Reading side-chain swaps in a nanobody against an Arm DNA-binding domain

The target is an Arm DNA-binding domain-containing protein from Pseudomonadota, and the sequence used may be just one domain of it.

Target sequence: MLNDAKLRGAKPRDKAYKLTDSHRLYLEVKPSGGKLWRWNYSYDGKQKSMNFGIYPMVSLLDARTKRDEAYAVLC

The binder is a nanobody of 120 residues, starting from this sequence: EVQLVESGGGLVQAGGSLRLSCAASGFTISGYDFYWYRQAPGKEREWVAAINSRGSTYYADSVKGRFTISRDNSKNTVYLQMNSLKPEDTAVYYCNVQKYLGPFNRFNYWGQGTQVTVSS

Structure prediction before any mutation:
């Protein structure tokens, strides 16, 4: 489970990397320093991903809400 | 037709200022979120600043304190005031509009970009 301290403290690296929350939600930390919310899901037998926006404009709570909304629509 | 047209770019000396404009057409900007991104040659596009529909502003650490994003709904335009410019700010600057309409339904458009070149 993520918290704001982990999100704020994440430093960019040479390659993009993930900070994983629960239920396939994660924050992608870009080499440029941008922090992008992503959610992995399956549709029609294929793995897909969508973005929910940029931290901190999209808060941790907002991202979790968007994940739950997307899961409900998908089901 | 939804369009975003960036303007105000140019050549400026280090320490100088520029004001970028993002003029929107085909929709009214109230209720929408706006972003500025930039892309230098050979680098990935990076986020610079954001303003939500309520006027709250957010900045990348590299521009915080130097850049100011603002909106003027009466002119259907978003601005980026860039002060204390550095050669590292040299890039094409892009305006992006978004509105979350649902998890699989997004309003999302980009402008063509405006070049900013900061000489030392």
């Amino acid at each position: 489970m993520l918290n704001d301290a982990k999100l704020r403290g994440a430093k960019p690296r040479d390659k993009a990397y993930k900070l994983t929350d629960s239920h396939r939600l994660y924050l992608e930390v870009k080499p440029s320093g941008g922090k992008l919310w992503r959610w992995n899901y399956s549709y029609d037998g294929k793995q897909k991903s969508m973005n929910f926006g940029i931290y901190p404009m999209v808060s941790l709570l907002d991202a979790r809400t968007k994940r739950d909304e997307a899961y409900a629509v998908l089901c | 037709e939804v369009q975003l047209v960036e303007s105000g770019g140019g050549l400026v000396q280090a320490g100088g200022s520029l004001r970028l404009s993002c003029a929107a057409s085909g929709f009214t900007i109230s209720g929408y979120d706006f972003y500025w991104y930039r892309q230098a040659p050979g680098k990935e596009r990076e986020w610079v600043a954001a303003i939500n529909s309520r006027g709250s502003t957010y900045y990348a650490d590299s521009v915080k304190g130097r850049f100011t994003i603002s909106r003027d709904n009466s002119k259907n335009t978003v601005y980026l005031q860039m002060n204390s410019l550095k050669p590292e700010d040299t890039a094409v600057y892009y305006c992006n509009v978004q509105k979350y309409l649902g998890p699989f339904n997004r309003f999302n458009y980009w402008g063509q970009g405006t070049q900013v070149t900061v000489s030392s």

Numbering runs sequentially along each chain rather than by an antibody scheme. All structures and binding effects here are inferred by computation, not observed.

The target's site combines a helix face (Lys66, Glu69, Ala70, Val73, Leu74), a strand from Met50 to Gly53, a loop from Ile54 to Met57, and a patch around Ser32. At the start, the binder's CDR3 meets the helix and strand, while its CDR1, CDR2 and framework Trp47 meet the loop. Its Glu46 touches the target's Ser32.

Every swap is in the binder. Each variant is built on and compared with the reference, the best design so far.

Problem. True or false: Y100M, P103W and F104L would cost the binder some predicted binding.

Solution. True, much is lost. In CDR3, Tyr100 lies against the target's Lys66 and hydrogen-bonds to Glu69, Pro103 rests on the helix, and Phe104 reaches the target's Tyr41, Met50, Ala70, Val73 and Leu74. The variant cannot be placed reliably, so its contacts are unknown. Removing three rings, including the stiffening proline, may reshape the loop too much.

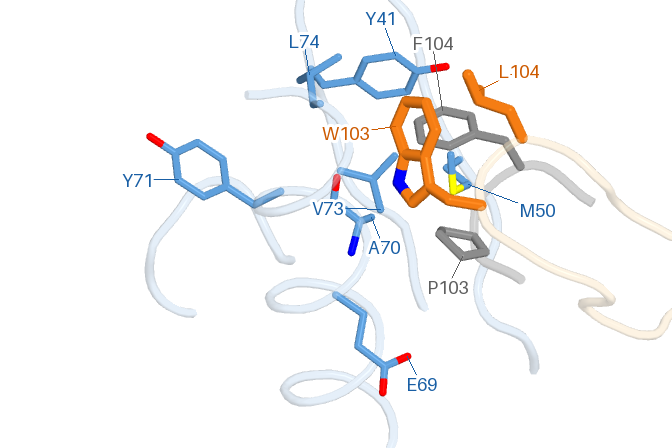
P103W and F104L near the target's Met50, Glu69 and Val73, with old side chains gray, new ones orange and target residues blue. Only one of the repeated predictions is pictured each time, with dashes for its possible hydrogen bonds; the text counts only contacts that most of the models share.

Problem. What is the verdict on I51D with Y58Q?

Solution. Strongly detrimental, by prediction. In CDR2, Ile51 only grazes the target's Met57, whereas Tyr58 covers Pro56 and Met57. No dependable arrangement emerges for the variant. Glutamine probably makes a poor substitute for a flat ring on these nonpolar residues, though the new charge at 51 could also matter.

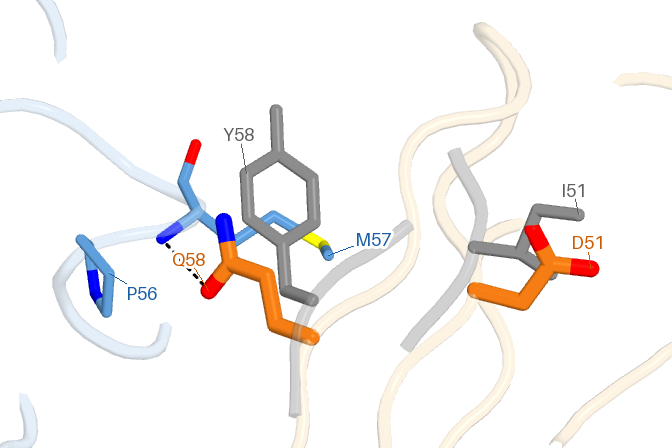
Y58Q and I51D beside the target's Pro56 and Met57.

Problem. Is the Y35W, Y58H, R106K variant expected to be a poorer binder than the reference?

Solution. Yes, far poorer, with no trustworthy fit. Tyr35 in CDR1 sits against the target's Ile54 and Met57, and Arg106 in CDR3 hydrogen-bonds to the backbone of its Asn51. Tryptophan may crowd the first spot, histidine offers less nonpolar cover than Tyr58, and lysine keeps arginine's charge without its hydrogen-bonding geometry.

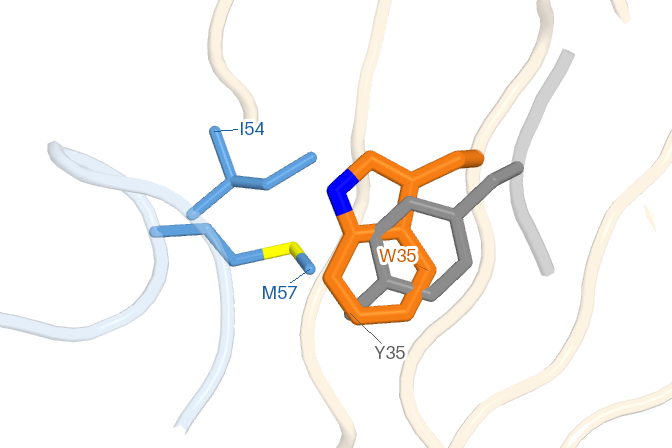
Y35W beside the target's Ile54 and Met57.

Problem. True or false: D33R, I51F and Y100Q would weaken modelled binding.

Solution. True, and severely. Asp33 in CDR1 and, faintly, Ile51 border the target's Met57. The swaps reverse one charge, add bulk and take away the ring next to the target's Lys66. The variant's position is too uncertain to show which matters.

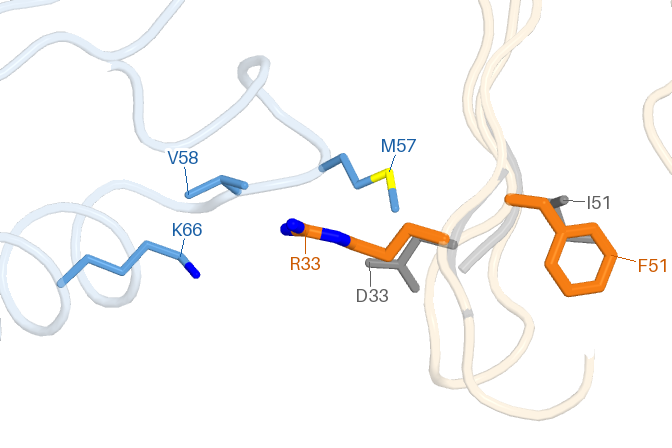
D33R and I51F laid onto the earlier design's pose, with the target's Met57, Val58 and Lys66.

Problem. How do Y58M, Y100E and F104Y fare together?

Solution. Predicted binding falls sharply, and no convincing complex forms. Methionine removes the ring over the target's Pro56. Glutamate could pair with the target's Lys66 but might be repelled by Glu69, and tyrosine brings a hydroxyl to the largely oily patch that Phe104 occupies.

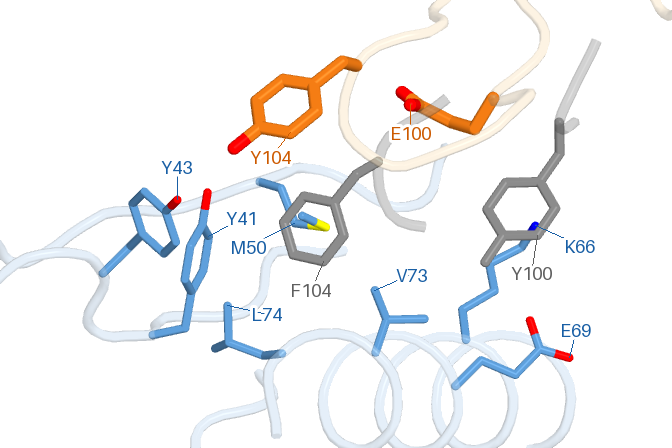
F104Y and Y100E laid onto the earlier design's pose, with the target's Met50, Lys66, Glu69 and Val73.

Problem. Do Y35S, Y100S and R106N make a poorer binder in the model?

Solution. Yes, a much poorer one, without a settled placement. All three side chains shrink. The serines probably leave the target's Ile54, Met57 and Lys66 uncovered, and asparagine may be too short to reach the target's Asn51 backbone.

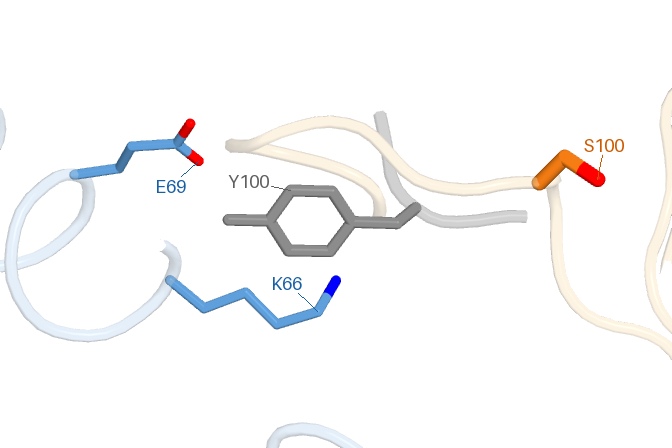
Y100S laid onto the earlier design's pose, with the target's Lys66 and Glu69.

Problem. True or false: Y35I, I51D and Y100L would reduce predicted binding.

Solution. False; it stays about level, and the reference is kept. Ile35 still meets the target's Ile54 and Met57. Leu100 keeps Lys66 but loses the Glu69 hydrogen bond, and Asp51 makes no lasting contact. Possibly in compensation, the binder's Glu44 hydrogen-bonds to the target's Ser32 and its Trp47 reaches Pro56. Since I51D is tolerated here, Y58Q looks the likelier culprit in their earlier pairing.

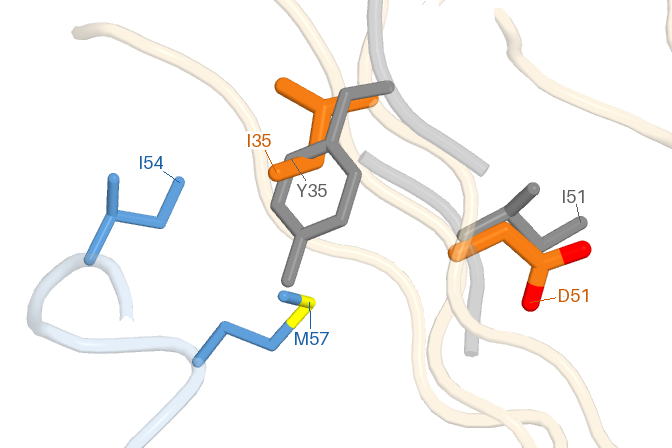
Y35I and I51D beside the target's Ile54 and Met57.

Problem. What is the verdict on D33Y with F104M?

Solution. Highly detrimental in the prediction, which finds no reliable fit. Tyrosine puts a large ring where the short Asp33 meets the target's Met57. Methionine is nonpolar like Phe104, but may be too flexible to anchor the loop near the target's Val73.

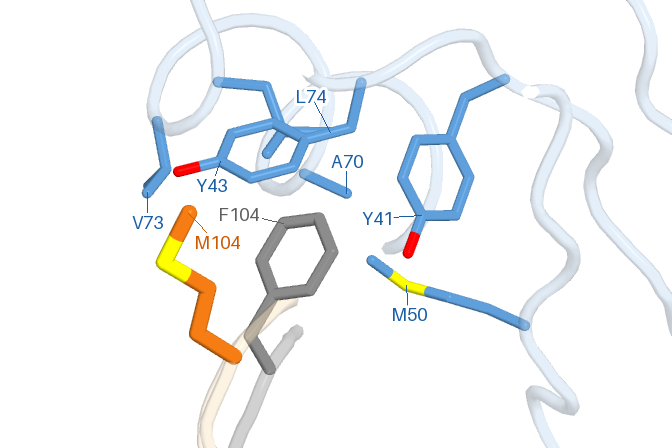
F104M among the target's Tyr41, Met50, Ala70, Val73 and Leu74.

Problem. Is the N52F, Y100E, P103R variant predicted to bind less well than the reference?

Solution. Yes, far less well, and its placement is unresolved. Asn52 in CDR2 only brushes the target's Met57. The new charges could in principle complement the target's Lys66 and Glu69, but they replace the close-fitting rings of Tyr100 and Pro103, which may be worth more.

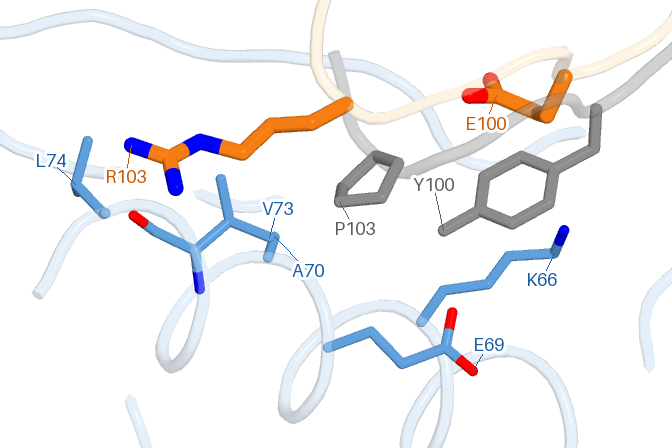
P103R and Y100E laid onto the earlier design's pose, with the target's Lys66, Glu69 and Val73.

Problem. True or false: Y35F, Y100W and F104I would cost the binder some computed affinity.

Solution. False; it gains, and this variant becomes the reference. Phe35 holds the target's Ile54 and Met57 without a hydroxyl. Trp100 keeps Lys66 and the Glu69 hydrogen bond while spreading onto Met50 and Phe52. Ile104 retains only Val73, but the binder's Pro103 and Arg106 now touch Met50, Arg106 losing its backbone bond. The broader ring at 100 is a plausible source of the gain, although no swap is isolated.

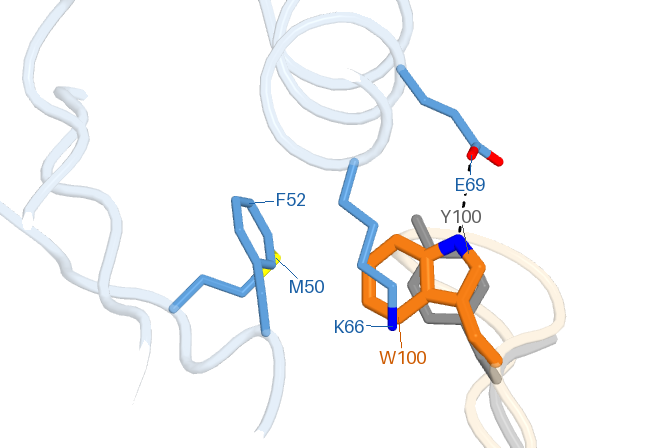
Y100W with the target's Met50, Phe52, Lys66 and Glu69.

Problem. How do A50M, N52W and I104F fare?

Solution. They are predicted to be very harmful, leaving no credible complex. The binder's Ala50 and Asn52 just skim the target's Met57, and there may be no room for larger residues. Phe104 works in the starting design, so CDR2 crowding is suspect, though the ring might also conflict with Trp100.

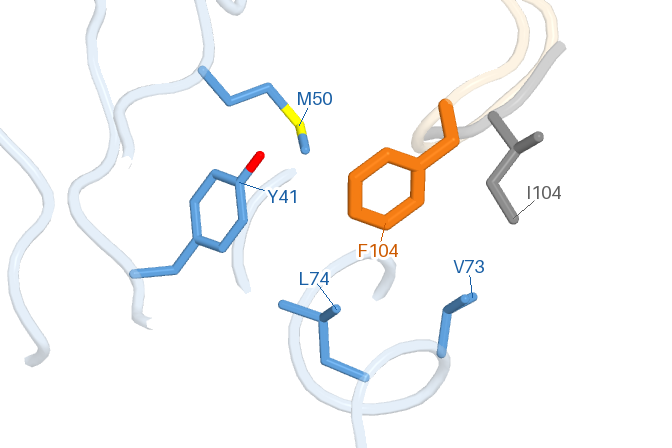
I104F near the target's Tyr41, Met50, Val73 and Leu74.

Problem. Do S56T, G102S and N105R give a poorer predicted binder?

Solution. No, a better one, and all three are carried forward. Positions 56 in CDR2 and 105 in CDR3 have no steady hold on the target before or after, and Ser102, like the glycine, only grazes its Glu69. Arg106 regains its bond to the target's Asn51 backbone, while it and Pro103 leave Met50 and Trp100 lies less closely against Glu69. The contacts do not clearly explain the gain; serine may steady the loop.

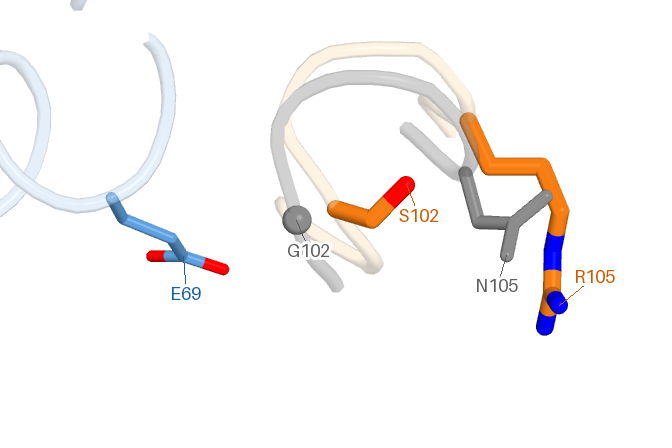
G102S and N105R with the target's Glu69.

Problem. True or false: Y58W, S102R and R106L would lower expected binding.

Solution. True, by a wide margin. Trp58 still covers the target's Pro56 and Met57, and Arg102 even forms a salt bridge with Glu69. However, Leu106 cannot make arginine's bond to the target's Asn51, Trp100 loses its bond to Glu69, and Ala70 passes from Pro103 to Ile104. A new salt bridge does not guarantee a better design.

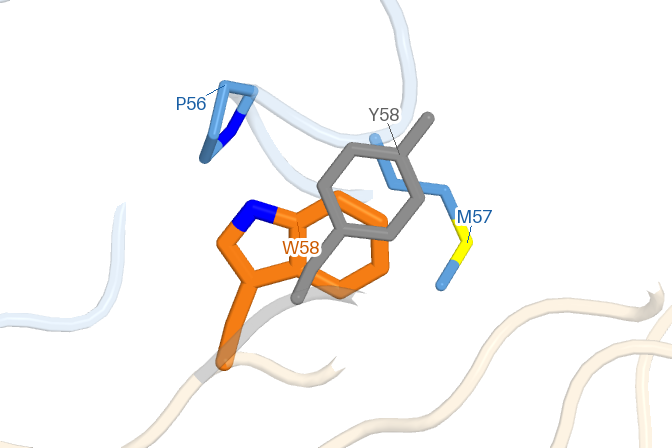
Y58W beside the target's Pro56 and Met57.

Problem. What is the verdict on D33V, F35M and P103R?

Solution. Strongly detrimental, as modelled, with no dependable placement. Two swaps alter the CDR1 surface facing the target's Met57, one removing a ring. The third replaces the compact proline on the target's helix with a long, flexible chain, perhaps loosening CDR3.

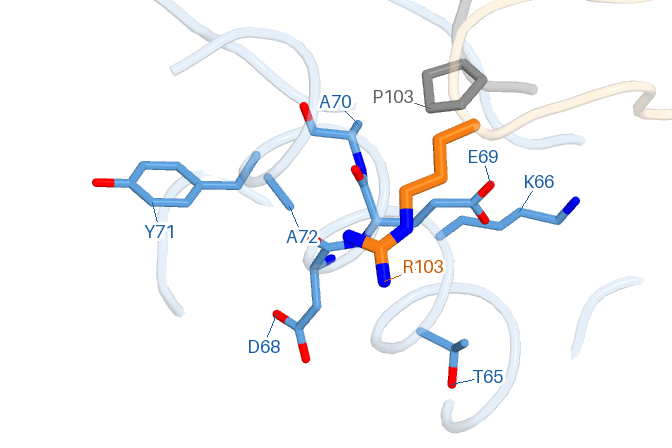
P103R laid onto the earlier design's pose, with the target's Lys66, Glu69 and Ala70.

Problem. Is the F35L, I51M, P103M variant a poorer binder by prediction?

Solution. Yes, poorer. Leu35 keeps the target's Met57 but loses Ile54, and Met51 makes no steady contact. Met103 trades the target's Ala70 and Val73 for Lys66, keeping Glu69. Asp33 leaves Met57 and Trp100 loses its hydrogen bond. New contacts from the binder's Trp47 and Ala50 to the target's loop apparently do not compensate.

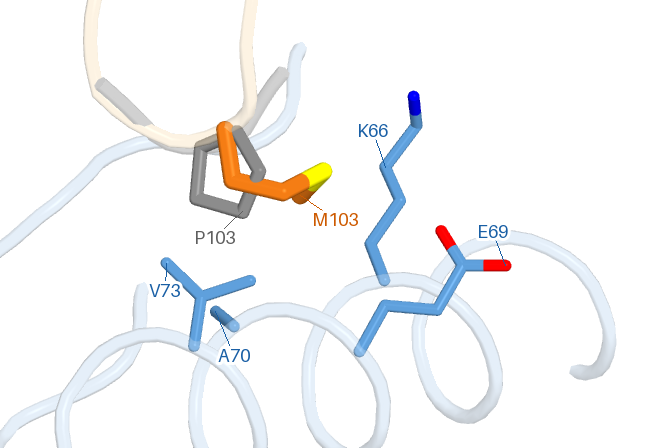
P103M along the target's Lys66, Glu69, Ala70 and Val73.

Problem. True or false: Y58S, I104R and R106M would cost predicted binding.

Solution. True, a great deal, and no reliable fit remains. Serine strips the ring from the target's Pro56 and Met57. Arginine puts a charge where Ile104 now lightly touches the target's nonpolar Leu74, and methionine cannot donate Arg106's hydrogen bond.

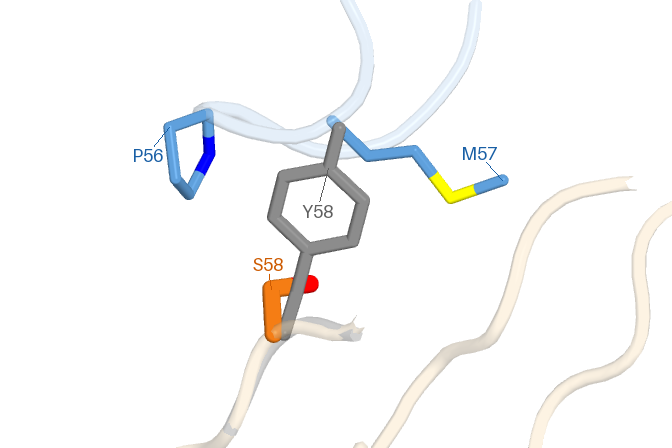
Y58S laid onto the earlier design's pose, with the target's Pro56 and Met57.

Problem. How does F34T with Y58W fare?

Solution. The prediction is beneficial, and this becomes the reference. Position 34 in CDR1 has no steady target contact either way, while Trp58 lays a broader ring on the target's Pro56 and Met57. Arg106 adds a hydrogen bond to Asn51. Again Ala70 passes from Pro103 to Ile104 and Trp100 loses its Glu69 bond, so the earlier setback with Y58W probably owes more to S102R or R106L.

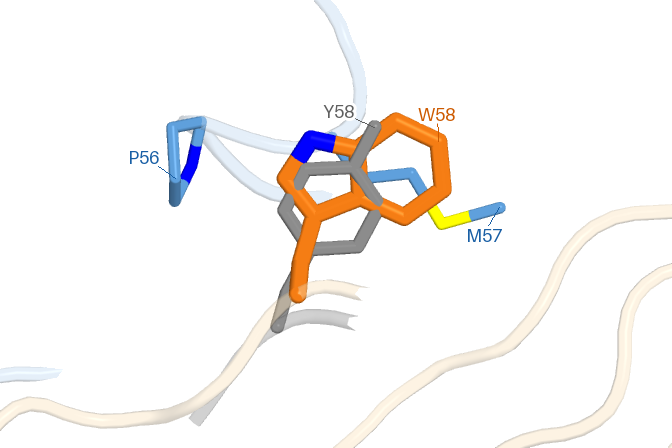
Y58W with the target's Pro56 and Met57.

Problem. Is the S53T, W58Y variant expected to be a poorer binder than the reference?

Solution. No, about equivalent, so the reference stands. Position 53 in CDR2 stays clear of the target, Tyr58 covers the same Pro56 and Met57, and the binder's Ala50 settles against Met57. Either ring seems to serve, which cautions against crediting tryptophan alone for the previous gain.

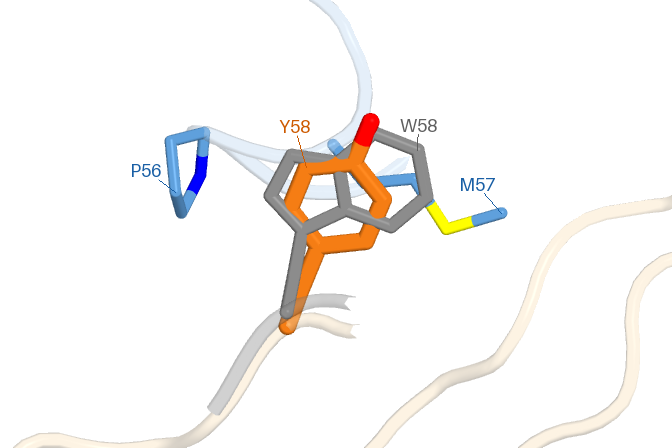
W58Y beside the target's Pro56 and Met57.

The best design overall carries F34T, Y35F, S56T, Y58W, Y100W, G102S, F104I and N105R. It is predicted to bind far better than the start, with moderate confidence in its interface.

Final sequence: EVQLVESGGGLVQAGGSLRLSCAASGFTISGYDTFWYRQAPGKEREWVAAINSRGTTWYADSVKGRFTISRDNSKNTVYLQMNSLKPEDTAVYYCNVQKWLSPIRRFNYWGQGTQVTVSS

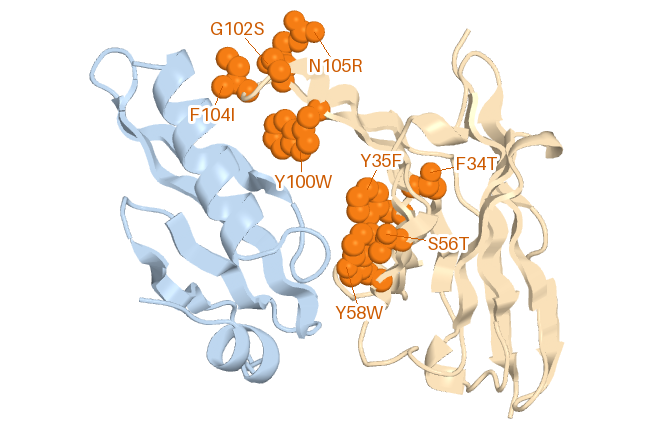
The whole final complex, with the target pale blue, the binder pale orange and side chains that differ from the start as orange spheres.

The predictions favor nonpolar cover for the target's Ile54, Pro56 and Met57: phenylalanine at binder position 35, tyrosine or tryptophan at 58, and Trp47, with Asp33 kept alongside and Glu46 at the target's Ser32. In CDR3 they favor tryptophan at 100, finally resting on the target's Phe52, and proline at 103 against Glu69 and Val73. They also favor isoleucine at 104 among the target's Met50, Ala70, Val73 and Leu74, and arginine at 106 to hydrogen-bond with its Asn51.

They disfavor replacing Asp33, Pro103 or Arg106, putting small or polar side chains in place of the rings at 58 and 100, enlarging positions 50 and 52, and placing a charge at 104. Because the swaps come in groups, each of these preferences is an inference from combinations.